Mutational analysis of a minibinder against an Rhs family protein

The target was an Rhs family protein from Pseudomonadota, possibly a single domain of the full protein. Its binding site lay across a set of strands and neighbouring loops, with aromatic, aliphatic and polar side chains on offer. The binder was a helical miniprotein of 80 residues.

Target sequence: MGNSYPGPKLPDNIESAFENGIYTNRKLTQDEFSYKYHGVDNRTGRKYSWLTNKLYTSEDTLRQDLAIRHNWGVNITDVSKFRVPQGTWVSEGTAAAQGAGYPDGGYQAVISNIPDVWVTNTTGVPW

Starting binder sequence: MSRRRYEDVPVDYGDRESVVRALLRLYDDFIEDNGGDPAAAEAALEEAGIDMLILIVEAHRAKTREEIEAVVDRLRAALR

Structure prediction before any mutation:
Amino acid sequence: MGNSYPGPKLPDNIESAFENGIYTNRKLTQDEFSYKYHGVDNRTGRKYSWLTNKLYTSEDTLRQDLAIRHNWGVNITDVSKFRVPQGTWVSEGTAAAQGAGYPDGGYQAVISNIPDVWVTNTTGVPW
Amino acid sequence: MSRRRYEDVPVDYGDRESVVRALLRLYDDFIEDNGGDPAAAEAALEEAGIDMLILIVEAHRAKTREEIEAVVDRLRAALR
């Protein structure tokens, strides 16, 4: 069970992506930068977007930290920097393990309905 | 002044992977020096005109040693 106090209540399938289903809702008191590693055409437009506060230069390290298995068919081709505005609710915690070879331990954040206007930069991944 | 930890990060300019790792090490050390708060560190870097994502990409894609050295020098100057 994740944090059910102030802020969003995530659906079970999103909650389960956090270690032990535990996440914290934080309402930003100032603008913050976050990064999304994504494929072509899925930078925004999703109900839930997964963000991180770390920069990665290795696909394997990124996938291990965020437990993104290769066999899920998730293509990671781009990274976008977002300026997330003050007042936004962020659900954050540690990524849950996804089986052998994908131990958890990486910071992750979920934000609903992120818009393109928050993007300050998009570039191809540096690997 | 005494020793600065940022100047002690080793960089092998003949090895692009070493340069990129050094940039990440410098960034991580700067985050640590900002209370472990990436938002505070990024705000300070932005005020200094530094975008870490752009620096990492520039170092990864640099075609000359001079370009690589300039990226590292820019970051170190901003972290001073």

All structures and binding outcomes were computed, and none was measured experimentally.

In the starting model, binder helix 2 lay against target loop residues L55 and T57. On helix 3, binder E42 and E46 both touched target F33 and formed salt bridges with target K81 and R83, respectively. Helix 4 ran along target N121, T123 and P126, with binder L53 set among target Y35, L55, V79 and T123. Each candidate was made from the best design so far and compared with it.

1. The E42->R variant's predicted engagement with the target faded. Binder E42 had packed against target F33, hydrogen-bonded to Y35 and paired with K81. With arginine, the binder could not be placed reliably. A positive charge beside target K81 may have been unfavourable in this arrangement, but no dependable structure was available to test that reading. The starting design was retained.

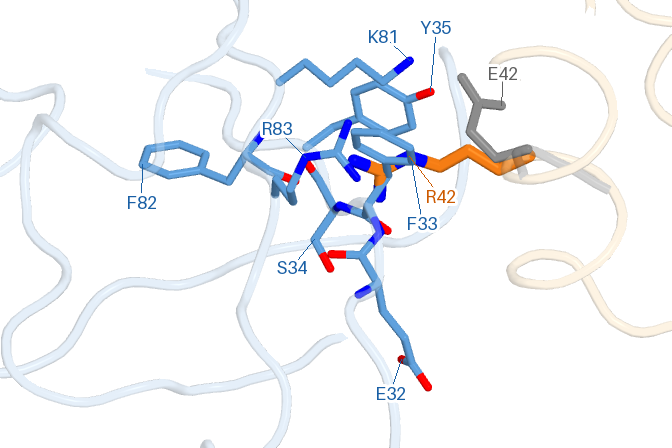
E42->R laid onto the earlier design's pose near target F33, Y35, K81 and R83, with the old side chain in gray, the new one in orange and target residues in blue. In every panel, a dashed line is a polar contact in that particular model; some don't hold up in repeat predictions, and the text doesn't count them.

2. The consequence of E42->Y with H60->F was a predicted loss in complex formation. Tyrosine removed the charge that had paired with target K81, while phenylalanine replaced a helix 4 histidine that had rested on target P126 and W127. The binding mode was again uncertain, and the effects of the two mutations could not be separated. Neither was kept.

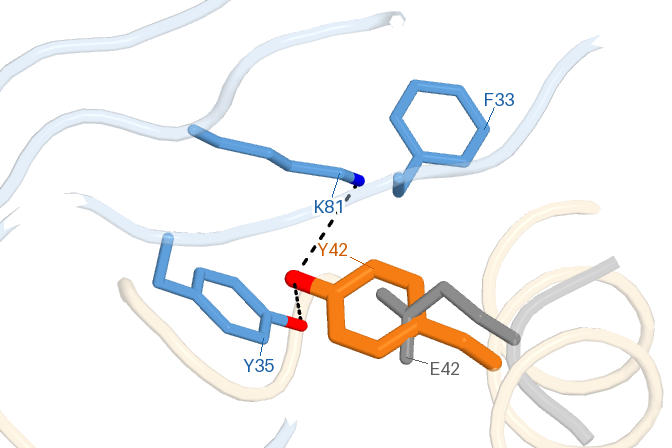
E42->Y shown with target F33, Y35 and K81.

3. V57->K in the binder, compared with the best design so far, produced much tighter predicted binding. The helix 4 valine had touched only target T123. Lysine kept that contact, lay along target N121, and hydrogen-bonded to N121 and the backbone of T122. Its long side chain and terminal amine probably suited this polar strand better than a short hydrocarbon did. The binder also shifted, bringing its L24 onto target L55 and P126 and its Y27 onto target K54. Binder V20 and A39 lost their contacts, and binder E42 gave up its salt bridge with target K81, which now paired with binder E46. This candidate became the best design so far.

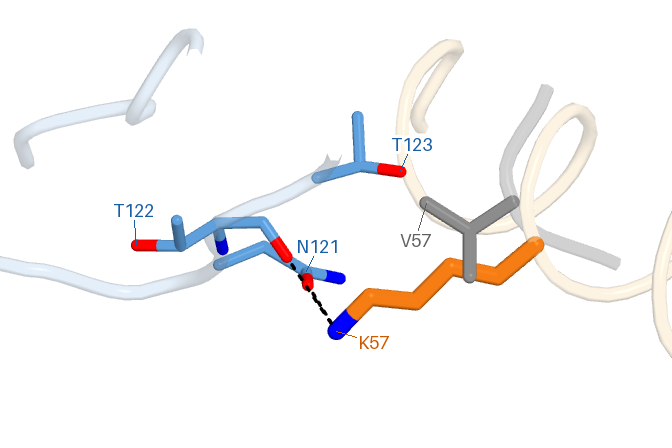
V57->K beside target N121, T122 and T123, with the old binder laid onto the new pose.

4. The P38->R mutation severely compromised predicted affinity for the target. Binder P38, on helix 3, had packed against target loop residues N53 and K54. Arginine touched N53 and hydrogen-bonded to its backbone, but no longer met K54. Binder Y27 lost its contact with target K54 and its hydrogen bond to the L55 backbone, and binder L24 left target P126. New salt bridges from binder E42 and E46 did not compensate. The compact, rigid proline may have let the binder sit closely against the loop, and it was retained.

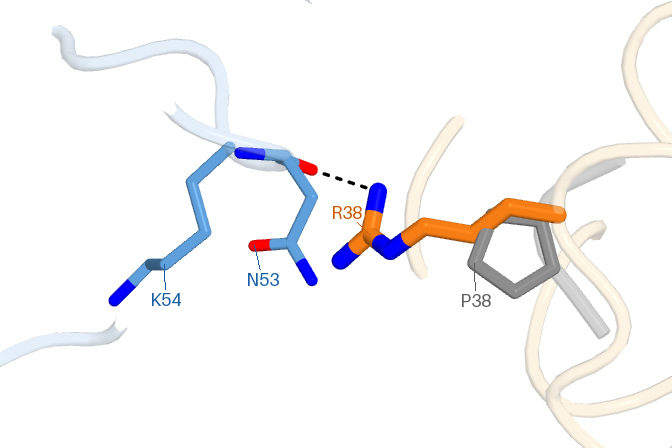
P38->R beside target N53 and K54, with the old binder laid onto the new pose.

5. Modelled binding of the target after Y27->A and E42->I deteriorated sharply. Binder Y27, on helix 2, had covered target K54 and L55 and hydrogen-bonded to the L55 backbone, whereas alanine made no lasting contact. Isoleucine at position 42 packed against target F33 and Y35 but could not hydrogen-bond to Y35. Binder I31 and P38 also came away from target K54. Either mutation could have caused the decline, and both were discarded.

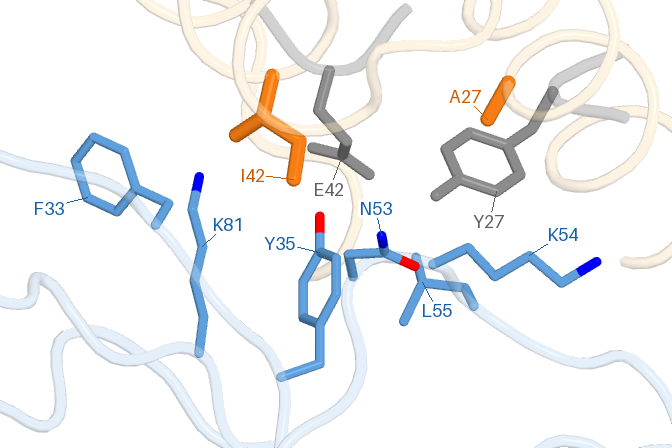
E42->I and Y27->A shown with target F33, Y35, K54, L55 and K81.

6. It appeared that L53->P with K57->T left predicted affinity far lower. Binder L53 had nestled among target Y35, L55, V79, S80, K81, N121 and T123, and proline reached only Y35, K81 and N121. Proline also lacks the backbone NH that supports a helix. Threonine at binder position 57 hydrogen-bonded to target T123 but lost the lysine's bonds to N121 and T122. Both mutations reduced the reach of helix 4, although their shares of the loss were unresolved. Neither was kept.

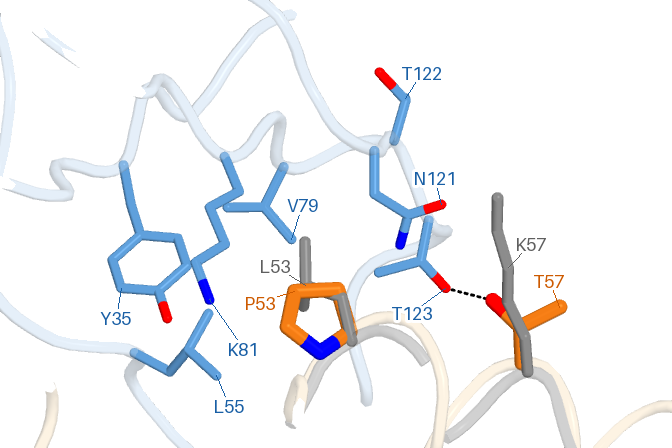
L53->P and K57->T shown with target Y35, L55, V79, K81, N121, T122 and T123.

7. The P38->Q variant's computed engagement with the target fell steeply. Glutamine touched target N53 and hydrogen-bonded to the F33 backbone, but lost the proline's contact with K54. As in candidate 4, binder Y27 lost its hold on target K54 and the L55 backbone, and binder L24 left target P126. Because a neutral residue reproduced the effect of arginine, the loss of proline's shape or rigidity was a likelier cause than added charge. P38 was retained.

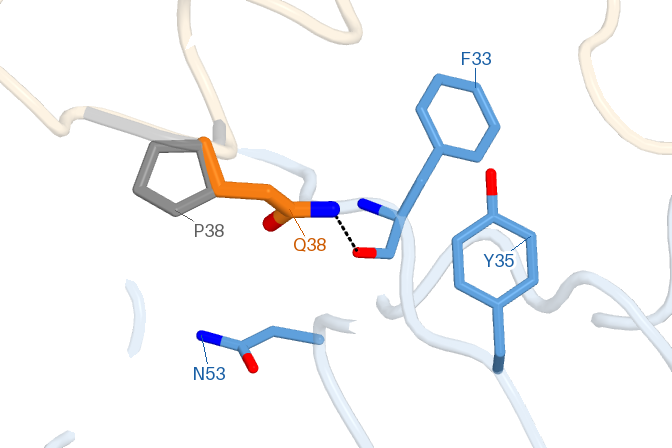
P38->Q beside target F33, Y35 and N53, with the old binder laid onto the new pose.

8. For E42->D, the predicted result was a large loss in complex formation. Aspartate preserved the charge and the hydrogen bond to target Y35, but packed against target F33 instead of Y35. Binder E46 exchanged target K81 for R83, and binder Y27 lost its K54 contact and its bond to the L55 backbone. The shorter side chain may have reached Y35 only at the cost of disturbing these other contacts. The mutation was not kept.

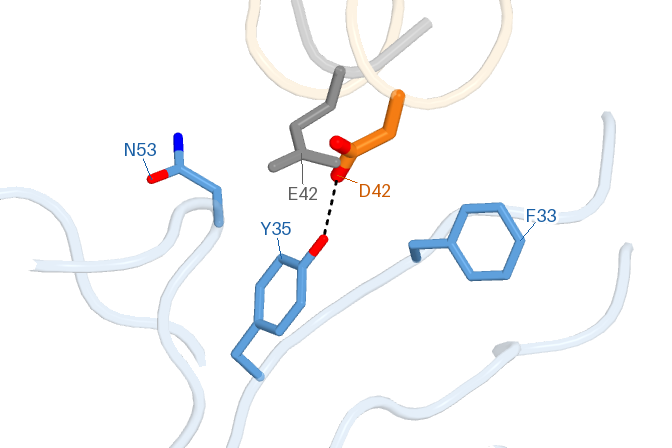
E42->D shown with target F33, Y35 and N53.

9. E42->R with K57->E, set against the best design so far, gave roughly equivalent predicted binding. Binder R42 rested on target F33 without bonding to Y35, and binder E57 hydrogen-bonded to target T123 in place of N121 and T122. Binder Y27 and I31 loosened from the target loop, while binder V20 and R21 gained contact with target P126 and binder I56 with T123. These gains may have offset the losses, but the contacts did not clearly explain why this pair was tolerated when E42->R had been unfavourable in candidate 1. The best design so far was unchanged.

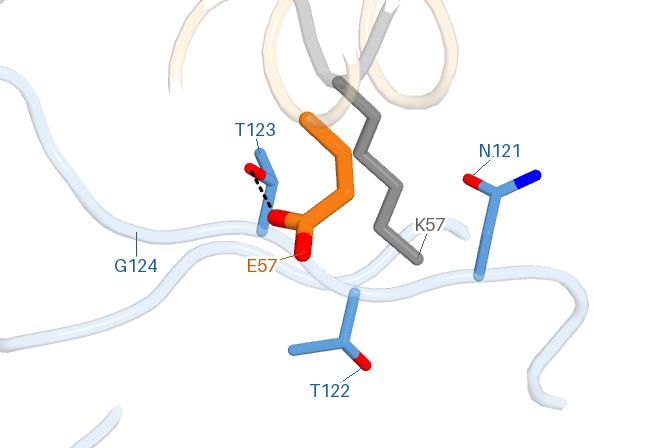
K57->E shown with target N121, T122, T123 and G124.

10. The Y27->Q and E42->Q mutations together greatly reduced predicted affinity. Binder Q27 still touched target L55 and hydrogen-bonded to its backbone, and binder Q42 kept both the packing and the hydrogen bond with target Y35. Position 27 no longer touched target K54, which formed a salt bridge with binder D28. Preserving the hydrogen bonds was therefore insufficient. The missing aromatic ring, the missing charge or both may have mattered, and the pair was discarded.

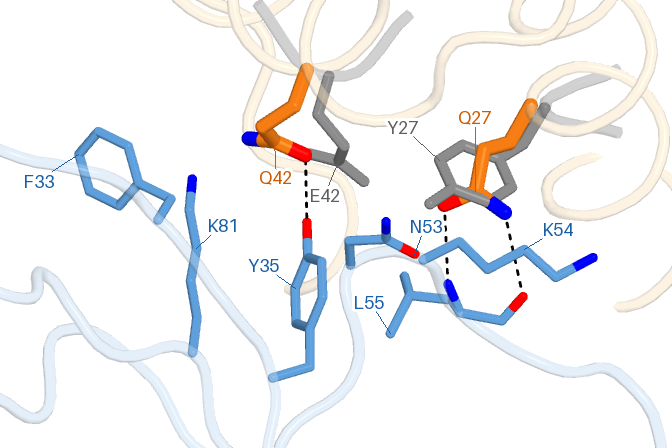
Y27->Q and E42->Q shown with target F33, Y35, K54, L55 and K81.

11. Predicted binding after M52->F worsened markedly. Binder M52, on helix 4, had packed against target L55, which phenylalanine only grazed. Binder L24 also lost contact with target L55, and binder K57 no longer lay along target N121. A flexible methionine probably fitted beside L55 in a way that a rigid ring could not, so greater hydrophobic bulk brought no benefit. M52 was retained.

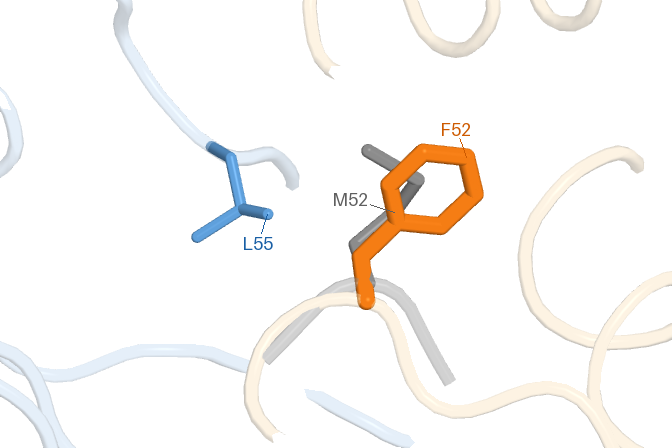
M52->F shown with target L55.

12. In the model, E42->M seemed to leave affinity much lower. Methionine packed against target F33 and Y35 but gave up the hydrogen bond to Y35. Helix 2 contacts were rearranged, with binder V20, R21 and L24 finding new partners while binder Y27 lost its bond to the target L55 backbone and binder I31 left target K54. Nonpolar packing at position 42 apparently could not replace glutamate in this setting. The mutation was not kept.

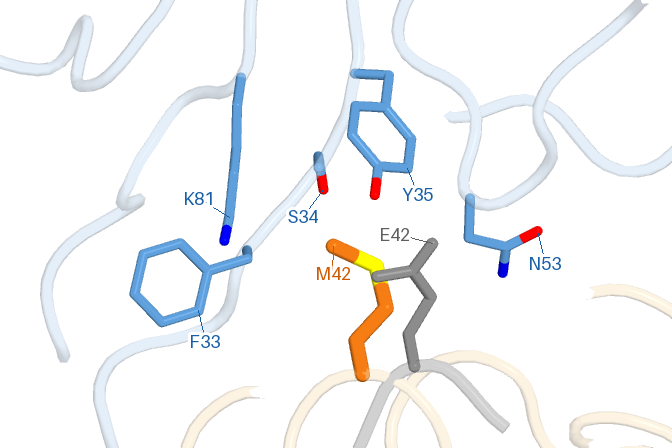
E42->M shown with target F33, Y35, N53 and K81.

13. The I31->Q variant's engagement with the target was predicted to weaken greatly. Binder I31, on helix 2, had packed against target K54, whose long hydrocarbon stem can serve as a nonpolar surface. Glutamine instead hydrogen-bonded to the backbone of target N53. The losses at binder Y27 and L24 matched those in the P38 variants, suggesting that binder Y27, I31 and P38 gripped the loop jointly. I31 was retained.

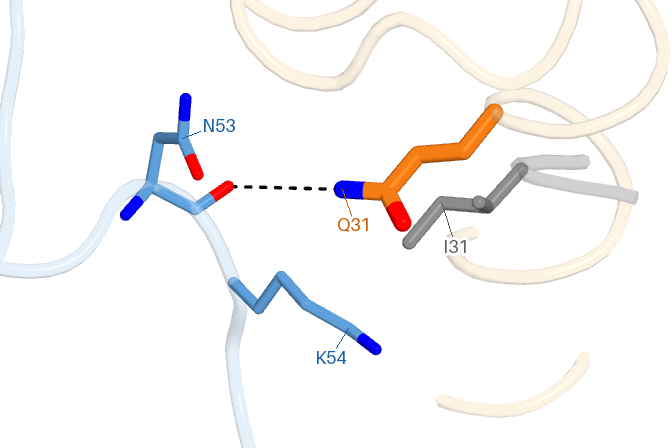
I31->Q shown with target N53 and K54.

14. The computed effect of A39->D with E46->L on complex formation was a loss. Binder A39 had made no persistent contact, and aspartate only brushed target N53. Leucine at position 46 kept the packing against target F33 but could not form a salt bridge with K81. Binder E42 took over that pairing and lost its packing against target Y35. This exchange may have been costly, although a contribution from A39->D could not be excluded. Neither mutation was kept.

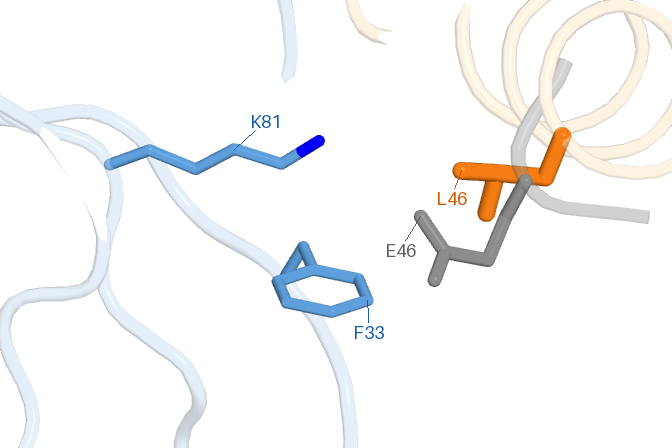
E46->L shown with target F33 and K81.

15. Y27->F, relative to the best design so far, produced far looser predicted binding. Phenylalanine packed against target Y35 and L55, but lost both the K54 contact and the hydrogen bond to the L55 backbone. Binder I31 and P38 also left target K54. Since only a hydroxyl group had been removed, its bond to the backbone probably helped hold the ring and its neighbours against the loop. Y27 was retained.

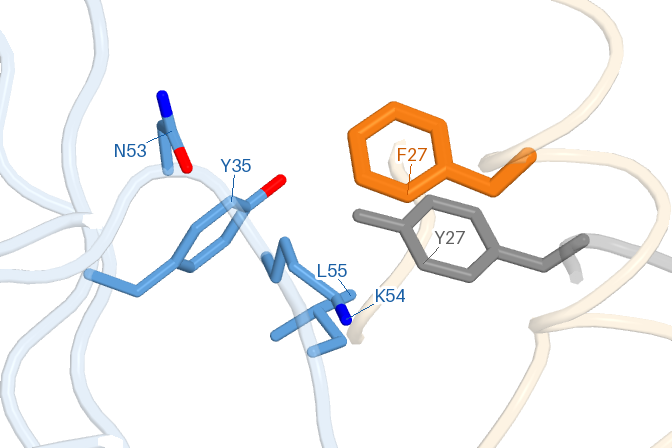
Y27->F shown with target Y35, N53, K54 and L55.

16. The Y27->W and E42->K mutations heavily compromised modelled affinity. They replaced the binder residues that had hydrogen-bonded to the target L55 backbone and to target Y35, introducing a larger ring and a reversed charge. No reliable arrangement of the complex emerged, so new contacts could not be assigned. Both mutations were discarded.

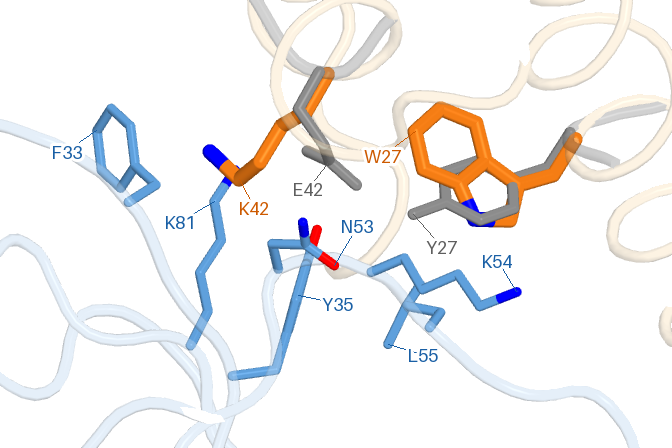
Y27->W and E42->K laid onto the earlier design's pose near target F33, Y35, K54, L55 and K81.

17. Predicted binding after Y27->W alone deteriorated severely. The binder's position was again uncertain, showing that tryptophan was enough to unsettle the model without E42->K. Its indole is broader than the tyrosine ring and carries its hydrogen-bond donor in a different place, so it may have been unable to reproduce the fit against target K54 and L55. The mutation was not kept.

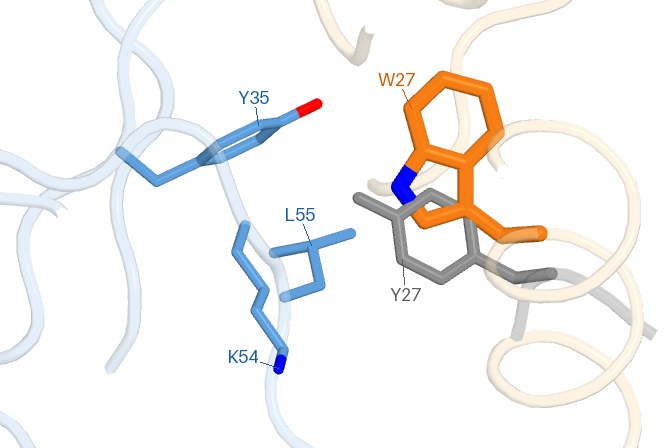
Y27->W shown with target Y35, K54 and L55.

18. It appeared that E17->R with I54->M left predicted affinity higher. Binder position 17, on helix 2, made no sustained target contact as either glutamate or arginine. Position 54, on helix 4, only skimmed target N121 as either isoleucine or methionine. The new interaction was a hydrogen bond from binder loop residue D51 to target N121. A small local adjustment may have allowed this bond, but the mutated residues' own contacts did not explain the gain, and neither could be credited alone. Both were carried forward in the new best design so far.

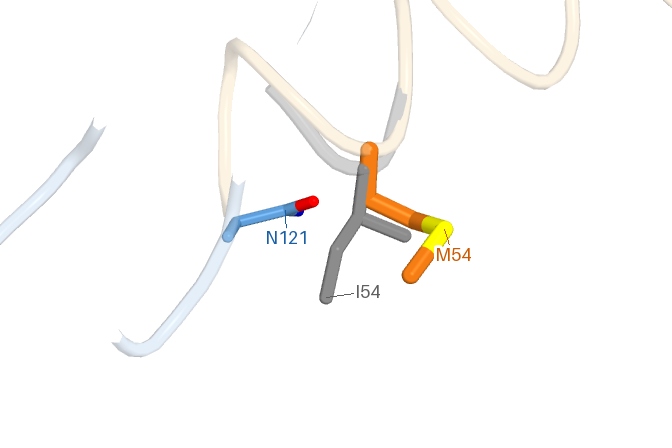
I54->M shown with target N121.

19. The E42->D and A43->R variant's predicted engagement with the target dropped sharply. Binder position 43 made no lasting target contact before or after mutation. Aspartate at position 42 kept the hydrogen bond to target Y35 but lost the packing against it, and binder Y27 lost its bond to the target L55 backbone. This echoed candidate 8 and suggested that shortening E42 was again responsible, although A43->R was not tested alone. Neither mutation was kept.

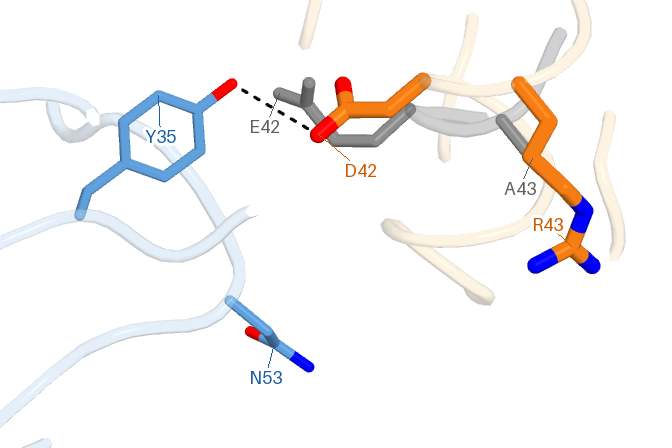
E42->D and A43->R shown with target Y35 and N53.

The best design overall was candidate 18, which carried E17->R, I54->M and V57->K. It was predicted to bind far better than the starting design, and its interface was modelled with confidence.

Final binder sequence: MSRRRYEDVPVDYGDRRSVVRALLRLYDDFIEDNGGDPAAAEAALEEAGIDMLMLIKEAHRAKTREEIEAVVDRLRAALR

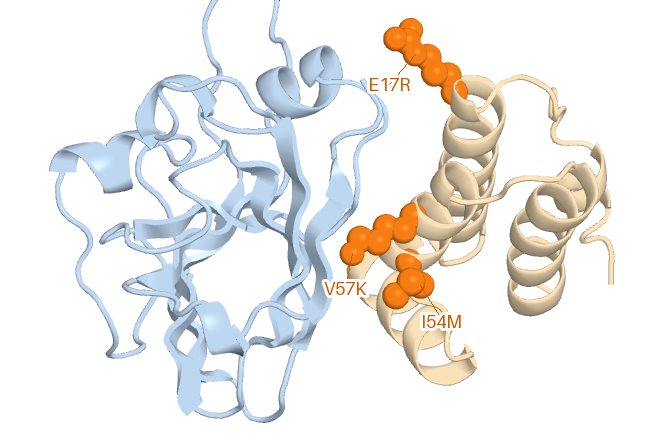
The final complex, with the target in pale blue, the binder in pale orange and the side chains that differ from the start as orange spheres.

The predictions favoured a close grip on the target N53 to L55 loop. This called for tyrosine at binder position 27, supplying both a ring and a hydrogen bond to the target backbone, with compact, nonpolar I31 and P38 against target K54. Flexible binder M52 and aliphatic L24 packed around target L55, while binder L53 occupied the centre of the site between target Y35, L55, V79 and T123.

Along the target N121 to T123 strand, the predictions favoured lysine over valine at binder position 57, with binder D51 also bonding to target N121. On helix 3 they favoured glutamates, with binder E42 reaching target Y35 and binder E46 meeting target F33 and K81. Glutamate at 57 combined with arginine at 42 was tolerated but offered no advantage. The changes to avoid, according to these models, were other aromatic residues at binder position 27, a rigid ring at 52, longer polar side chains at 31 or 38, and a shorter or nonpolar residue at 42. New hydrogen bonds or salt bridges did not rescue candidates that lost their fit against the loop.